# Reading an Aromatic Loop: A Minibinder on a YfbU Family Protein

## The site and the starting design

The most distinctive residue of this site is a tryptophan in a loop, with a histidine just before it and a tyrosine two places after. Large aromatic side chains like these offer a binder broad surfaces to pack on. The target is a YfbU family protein from Pseudomonas, and the binder is a 70-residue minibinder.

Target sequence: MEFTNEQKLIVALLTEIHKELDIENGLDPEFIQDKVSSGNTWALRWKYPGLFQDSVEPPENVKFVADVLDLWERLEQSHAALNQEGIATLNTLSQMGERVRFPGFDGNGSDYDGYSIARIMIEELERWSTFRGRDLNAHMPMADAYRRMLNASQSLGKGHWDYEFSVEEMAEILNAWIHPDNR

Starting binder sequence: MDYEDLSAEELFKLFKRRYNYYKKRYPSSEISEVLDEYMENGEKARDNLEELLYYFNKFLRYLYNHGFID

This is the structural model for those sequences.
């Protein structure tokens, strides 16, 4: 969904009128104005799914952030379920075994706008509530590492229904975080 | 809604109704494959309320997180 500059101006005027009249129709004029002006119009579909019932898939960078958040939610929950023996085994199999906490995205605008997208998803749209309140800024590019980790997860042959990773599966995914030249 | 008060049969019908709704909207895509995976697990669990609740809650979380429901 793209808006022309003329359409953005119309939306800005209509949302100001909506706000001034204090209309209670389930629409948030400040949210709508911000997402239209910033080009994050995918977020309108996510906030108001009843209004946008067409089969439009989100942009590729939005899909990427969603997949990363799903992966890290699964990793953290699987790690939290480990006993002491499982933790010790994981730390033997992966040098990243003590770092099972979602690092975030680069707040400097790299990672295909992943920092901004993740903030909208978690803080404004209240999705992936496990990550609510966290610092989502990794302070370094993470997208290439996350792509390798997603590829490793896909190679395991697990679908979305198989939520928990084994210790060996977690290690394989975490080891993909490390650049191949540094392994 | 408190899904723990439903019978397994009632819960399965609700699960299937939600699946059919989104399957119609996304009939050929990566989304369609994801929906099928959740429904397959719901079908395997249809006679066990506790197991069916586990998969249904996973399905609802997916729908919510990925912007299909508010």
């Amino acid at each position: 969904m793209e808006f022309t500059n003329e359409q953005k101006l119309i939306v800005a005027l209509l949302t100001e009128i909506h706000k001034e009249l204090d209309i209670e129709n389930g629409l948030d004029p400040e949210f709508i104005q911000d997402k239209v002006s910033s080009g994050n119009t995918w977020a309108l579909r996510w906030k108001y799914p009843g209004l946008f019932q067409d089969s439009v898939e989100p942009p590729e960078n939005v899909k990427f952030v969603a997949d990363v958040l799903d992966l890290w939610e699964r990793l953290e929950q699987s790690h939290a379920a480990l006993n002491q023996e499982g933790i010790a085994t994981l730390n033997t199999l992966s040098q990243m075994g003590e770092r099972v906490r979602f690092p975030g995205f680069d707040g400097n605008g790299s990672d295909y706008d992943g920092y901004s997208i993740a903030r909208i998803m978690i803080e404004e749209l209240e999705r992936w509530s496990t990550f609510r309140g966290r610092d989502l800024n990794a302070h370094m590019p993470m997208a290439d590492a996350y792509r390798r980790m997603l590829n490793a997860s896909q190679s395991l042959g697990k679908g979305h229904w198989d939520y928990e990773f084994s210790v060996e599966e977690m290690a394989e995914i975490l080891n993909a975080w490390i650049h191949p030249d540094n392994r | 809604m408190d899904y723990e008060d439903l019978s397994a049969e009632e819960l399965f019908k609700l699960f299937k109704r939600r699946y059919n709704y989104y399957k119609k909207r996304y009939p050929s895509s990566e989304i369609s494959e994801v929906l099928d995976e959740y429904m397959e697990n719901g079908e395997k669990a249809r006679d066990n309320l506790e197991e069916l609740l586990y998969y249904f809650n996973k399905f609802l979380r997916y729908l919510y997180n990925h912007g299909f429901i508010d």

The tryptophan is the target's Trp161, flanked by His160 and Tyr163. Around it lie a loop from Phe52 to Glu57, a stretch from Leu125 to Trp128, and helix residues including Asp70 and Glu73. In the starting design, the binder's helix 2 faces His160 and Trp161, while its helix 3 runs past Asp70, Glu73 and the 125–128 stretch. The structures and the outcomes below are all computed by a structure prediction model; nothing was measured in a laboratory.

Each round edits the best design so far. An edit is carried forward only if the new design is predicted to be better.

## Helix 1 and the loops at the edge

The first round tries R25K, on the binder's helix 1. The R25K variant is predicted to lose affinity, and by a large margin. In the starting model, the binder's Arg25 only grazes the target's Gln53 and Ser55, and Lys25 has no reliably modelled position. Both side chains are positive, but arginine can form more hydrogen bonds, which may matter here. Contacts this slight do not explain so large a drop. Arg25 stays.

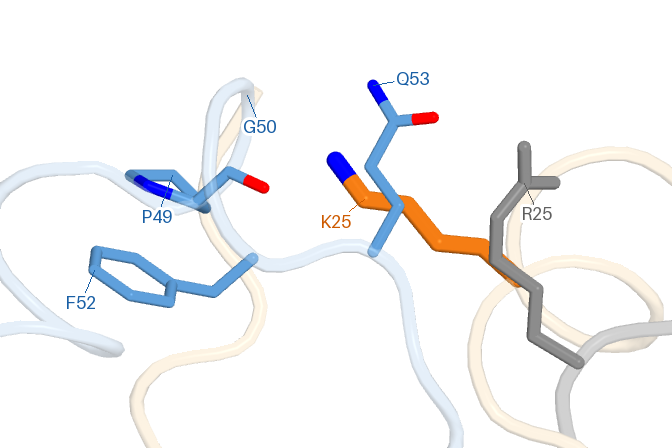
Close-up of R25K, with the variant laid onto the earlier design's pose: old side chain gray, new one orange, and the target's Pro49, Gly50, Phe52 and Gln53 blue. In every panel, a dashed line is a polar contact in that particular model; a bond that most other predictions lack is treated as absent in the text.

The next round pairs I31K + I69E, one edit on helix 2 and one in the loop near the binder's C-terminus. With I31K + I69E, the binder likely ranks below the best design so far, a plain predicted loss. Ile31 packs against the target's Glu57, whereas Lys31 hardly reaches it. At position 69, the backbone hydrogen bond to the target's Arg127 disappears and Glu69 rests on Pro49 instead, where the binder's Asp70 had been. The binder's Glu30 gains a backbone hydrogen bond to Glu57. Losing the link to Arg127 may outweigh that gain, but the two edits cannot be separated. Neither is kept.

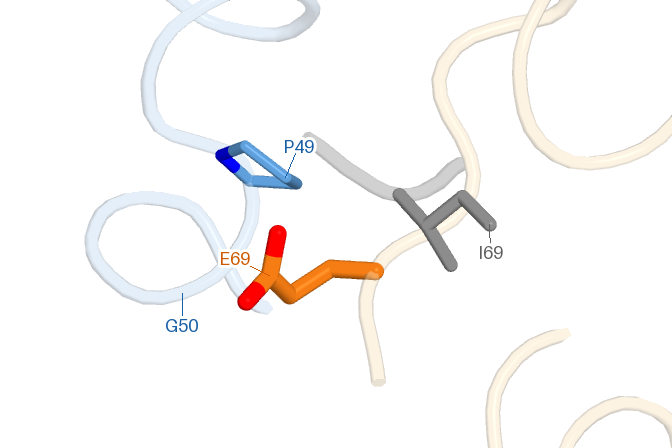
Close-up of I69E, with the target's Pro49 and Gly50.

Now take Y26S + Y64R, one edit in a loop and one on helix 3. Y26S + Y64R, predicted call: no real difference. Tyr26 packs on the target's Ser55, and Ser26 scarcely touches it, though the neighboring Pro27 now packs on Glu57. Arg64 keeps a side-chain hydrogen bond to the backbone of Glu126 and its own backbone hydrogen bond to Arg127, but gives up the bond to Leu125. It also sits close to Arg127, a like charge. The surviving hydrogen bonds may offset that repulsion. The best design so far is unchanged.

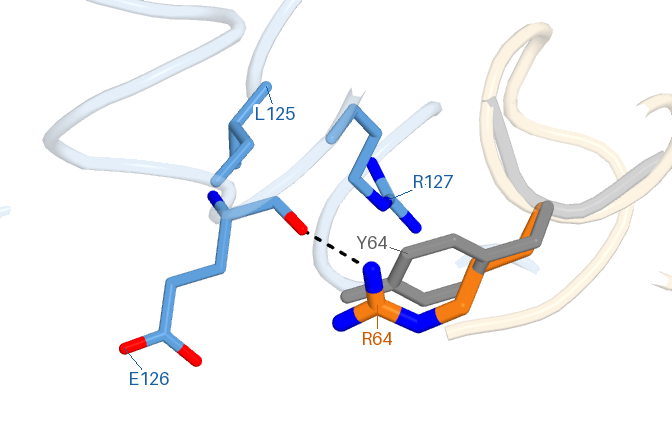
Close-up of Y64R, with the target's Leu125, Glu126 and Arg127.

## Along helix 3

One position further along, the edit is N65E. In the presence of N65E, binding to the target appears strongly diminished, according to the prediction. Asn65 packs on the target's Trp128, and its side chain hydrogen-bonds to that residue's backbone. Glu65 cannot be placed with confidence, so its new contacts are unknown. A longer, negatively charged side chain probably cannot stand in for the neutral amide. Asn65 stays.

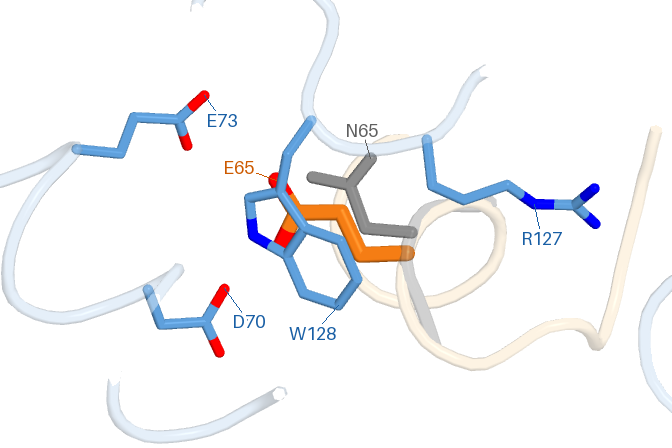
Close-up of N65E, with the variant laid onto the earlier design's pose and the target's Asp70, Glu73, Arg127 and Trp128.

Nearer the start of the same helix, the edit is K58A. The way I see it, K58A is a non-event for predicted binding. Lys58 has only a light touch on the target's Gln77 and Tyr163, and Ala58 has no lasting contact at all. Elsewhere, the binder's Glu37 gains a hydrogen bond to His160 but no longer packs on Gly159. With so little contact to lose, a small effect is reasonable. Lys58 remains.

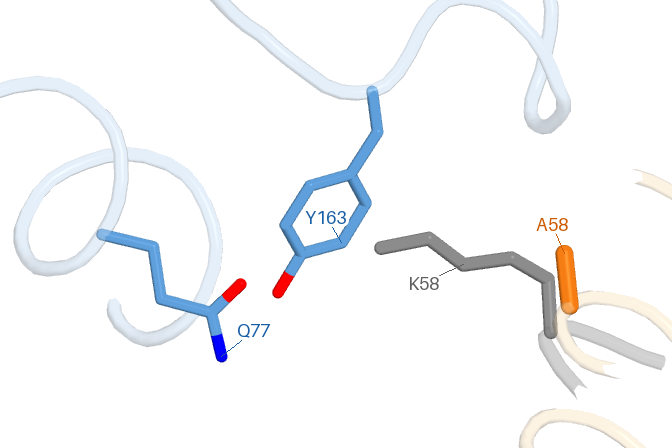
Close-up of K58A, with the target's Gln77 and Tyr163.

Two edits come next at the far end of the binder, H66E + D70E. The H66E + D70E variant is predicted to lose affinity, again by a large margin. The binder's His66 packs on the target's Ala66 and Trp128 and hydrogen-bonds to the target's Asp70. The binder's own Asp70 packs on Pro49. Neither glutamate has a trustworthy modelled position. Glu66 would bring a negative charge toward the target's negative Asp70, a likely source of repulsion, but the round does not show how much each edit contributes. Both original residues stay.

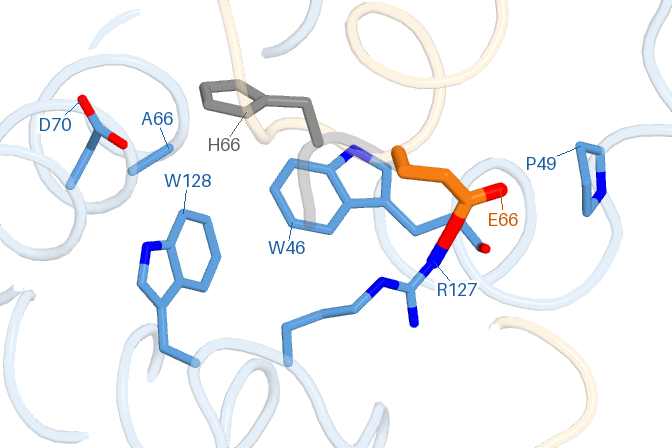
Close-up of H66E, with the target's Trp46, Pro49, Ala66, Asp70, Arg127 and Trp128.

## Helix 2 and the loop before it

On helix 2, facing the tryptophan, the edit is N41Q. With N41Q, the binder likely ranks above the best design so far, a plain predicted gain. Asn41 and Gln41 both pack on the target's Trp161, so the direct contact is much the same. Other binder side chains gain hydrogen bonds: Arg25 to the backbone of Phe52, Glu37 to His160, and Tyr38 to the backbone of His160. Glutamine keeps the amide on a longer chain, which may let the helix settle better. N41Q is carried forward.

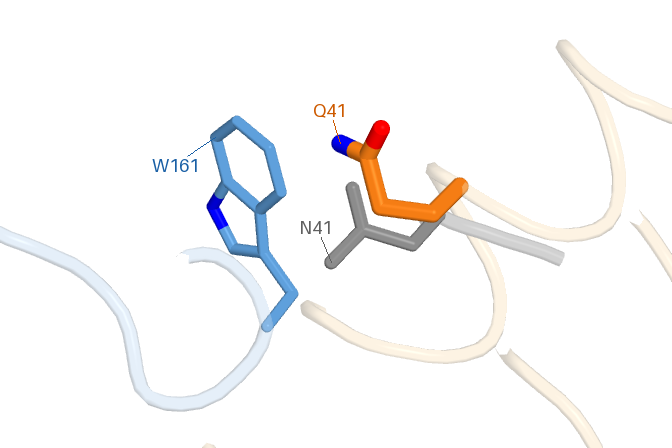
Close-up of N41Q, with the target's Trp161.

The following round joins S29L + K58R, in the loop before helix 2 and on helix 3. S29L + K58R, predicted call: better, again plainly. Ser29 just meets the target's Glu57, while Leu29 packs on Ser55, Val56 and Glu57. At position 58, lysine and arginine alike pack on Tyr163. The binder's Glu30 gains a backbone hydrogen bond to Glu57, and Glu37 now packs on His160 rather than Trp161. Tyr26 loses its packing on Ser55. The larger nonpolar side chain at 29 is a plausible source of the gain, though the edits were not tested apart. Both are carried forward.

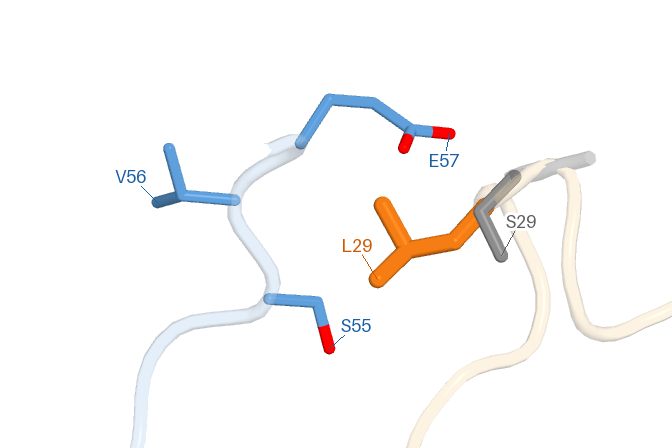
Close-up of S29L, with the target's Ser55, Val56 and Glu57.

## Testing hydroxyls, charges and side-chain size

Back on helix 3, the edit is Y64F. In the presence of Y64F, predicted binding to the target appears unaffected. Phe64 loses the side-chain hydrogen bond to the backbone of the target's Glu126, but keeps its packing on Glu126 and Arg127 and its backbone hydrogen bond to Arg127. Those remaining contacts seem to be enough. Tyr64 stays.

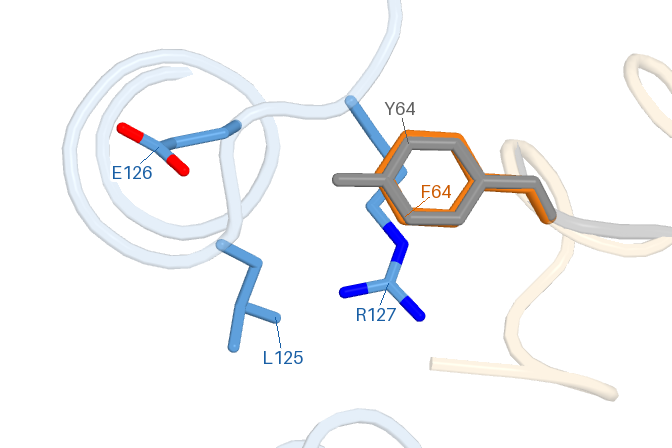
Close-up of Y64F, with the target's Leu125, Glu126 and Arg127.

On helix 2, the edit is E37R. The way I see it, E37R is a loss for predicted binding, a plain one. Glu37 packs on the target's Gly159 and His160 and hydrogen-bonds to both the side chain and the backbone of His160. Arg37 packs on Trp161 instead. The binder's Val34 shifts from His160 to Trp161, Leu29 loses Val56, and Tyr55 loses Trp161. Packing on Trp161 apparently does not repay the lost hydrogen bonds. Glu37 stays.

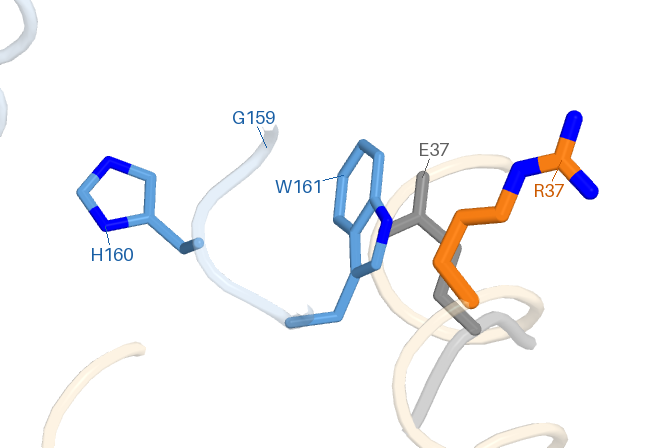
Close-up of E37R, with the target's Gly159, His160 and Trp161.

Position 58 returns with R58M. The R58M variant is predicted to keep its affinity. Arg58 packs on the target's Tyr163, and Met58 packs on both Tyr163 and Trp161, while the binder's Tyr38 loses its hydrogen bond to the backbone of His160. A flexible nonpolar side chain can evidently also rest on these aromatics in the model. Arg58 is retained.

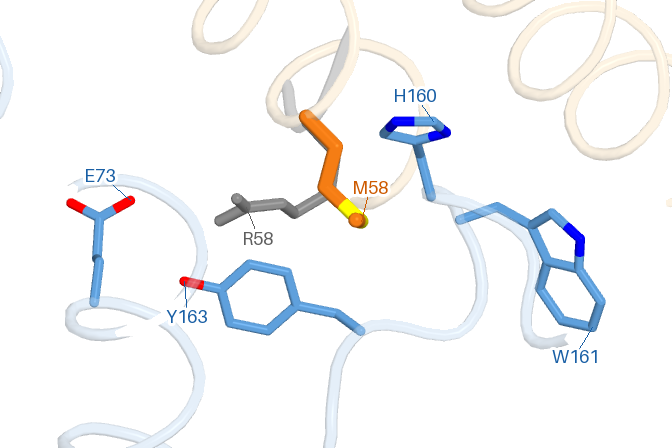
Close-up of R58M, with the target's Glu73, His160, Trp161 and Tyr163.

In the loop near the binder's C-terminus, the edit is F68P. With F68P, the binder likely ranks below the best design so far, a plain predicted loss. Phe68 makes only slight contact with the target's Pro49, yet Pro68 packs on both Trp46 and Pro49. Meanwhile, the backbone hydrogen bond to Arg127 passes from Ile69 to Gly67, and Tyr62 loses its packing on His160. Proline's rigidity may disturb the chain around it, but the contacts are mixed and do not settle the matter. Phe68 stays.

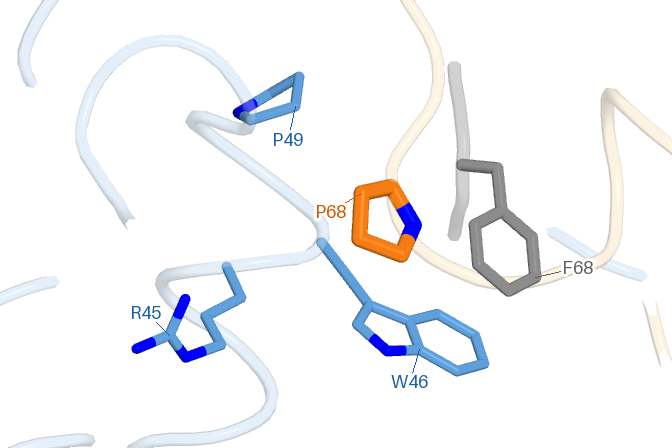
Close-up of F68P, with the target's Arg45, Trp46 and Pro49.

Another pair follows, E37Y + Y62H, on helices 2 and 3. E37Y + Y62H, predicted call: worse, plainly so. Tyr37 packs on the target's Trp161 but loses Glu37's contacts with Gly159 and His160. Tyr62 packs on His160, whereas His62 only brushes Asp70 and Trp161. The side-chain hydrogen bonds of Arg25 to Gln53 and of Tyr38 to His160, both to the backbone, also vanish. Tyrosine lacks glutamate's negative charge, which may matter beside His160, but the share due to Y62H is unknown. Neither edit is kept.

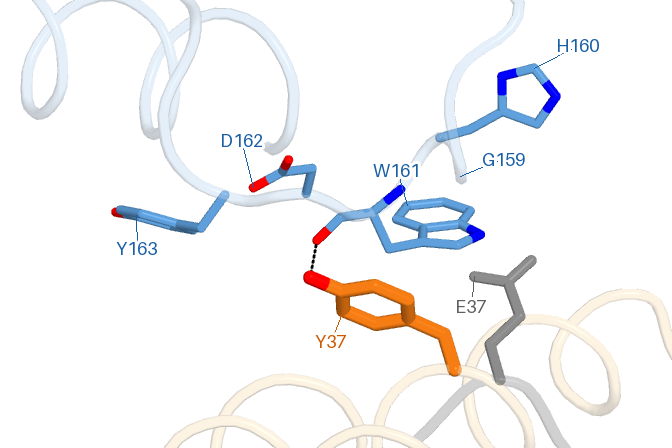
Close-up of E37Y, with the target's Gly159, His160, Trp161, Asp162 and Tyr163.

One turn along helix 2, the edit is Y38F. In the presence of Y38F, predicted binding to the target appears unchanged. Phe38 gives up the hydrogen bond to the backbone of His160 but still packs on His160 and Trp161. The binder's His66 also loses its hydrogen bond to the target's Asp70. The aromatic ring, common to both residues, may supply most of what this position needs. Tyr38 stays.

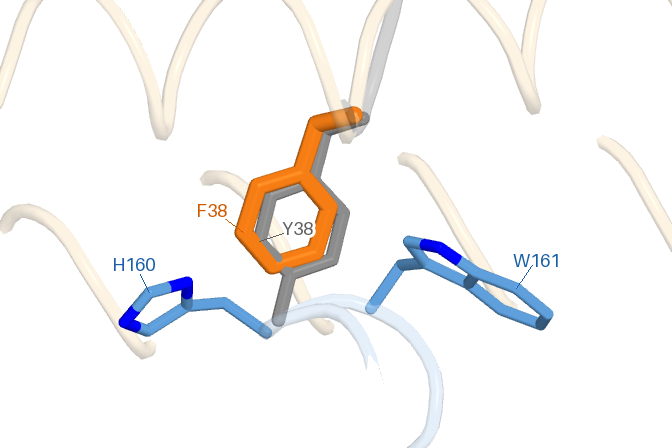
Close-up of Y38F, with the target's His160 and Trp161.

The loops are edited together in L29Y + F68G. The way I see it, L29Y + F68G is a loss for predicted binding, again a plain one. Leu29 packs on the target's Ser55, Val56 and Glu57, but Tyr29 barely meets Glu57, and Gly68 has no steady contact. Arg25 shifts its hydrogen bond from the backbone of Gln53 to that of Pro49. Glu30 loses its backbone bond to Glu57 and comes near Asp67, a like charge. Lost nonpolar packing at 29 may contribute, but the edits are not separated. Leu29 and Phe68 stay.

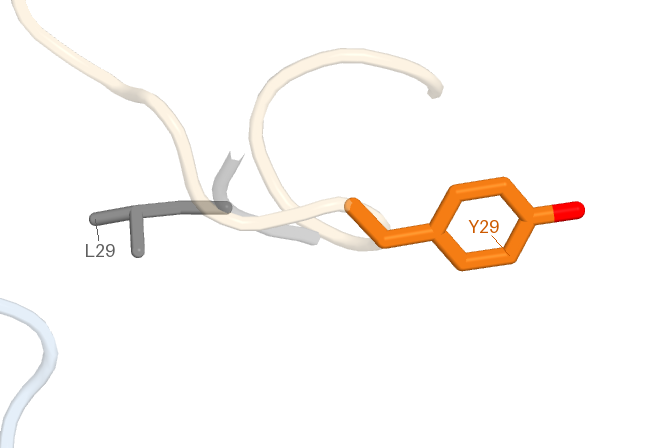
Close-up of L29Y, with the old binder laid onto the new pose and no target residue close enough to be drawn.

## The assembled interface

The overall best design carries N41Q, S29L and K58R, and is predicted to be far better than the starting design.

Final binder sequence: MDYEDLSAEELFKLFKRRYNYYKKRYPSLEISEVLDEYMEQGEKARDNLEELLYYFNRFLRYLYNHGFID

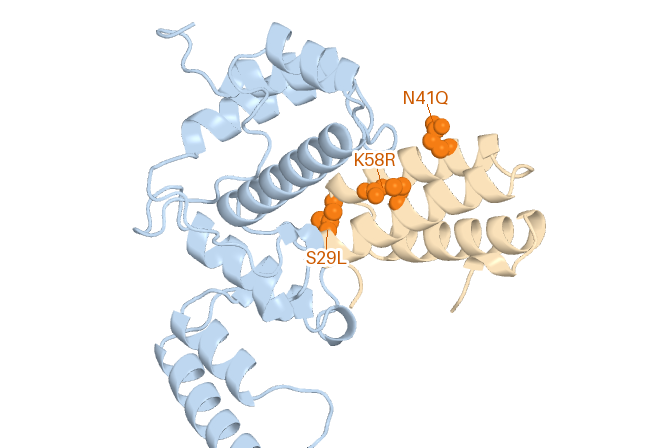
The whole final complex, target pale blue and binder pale orange, with the side chains that differ from the start as orange spheres.

## What this target wants from a binder

The predictions favor a helix 2 that meets His160 and Trp161 with mixed chemistry: an acid at 37 to hydrogen-bond with His160, an aromatic ring at 38, and a glutamine at 41 against Trp161. Arginine at 37 does worse, as does tyrosine there when paired with Y62H.

On helix 3, they favor asparagine at 65, beside Trp128. Histidine at 66 suits the target's Asp70, though the evidence against glutamate there comes from a paired edit. Position 64 accepts tyrosine or phenylalanine, and arginine when paired with Y26S; all three keep the backbone hydrogen bond to Arg127. Position 58 is permissive: alanine in the starting design and methionine in a later one both change little.

At the edges, arginine is favored over lysine at 25, for reasons the contacts leave unclear. Leucine at 29 appears to suit the Ser55–Glu57 loop, and phenylalanine is the safer choice at 68, with doubt at both positions where edits came together. What to avoid is extra negative charge at 65, probably also at 66, and any change at 37 that gives up the hydrogen bonds to His160 for more packing on Trp161.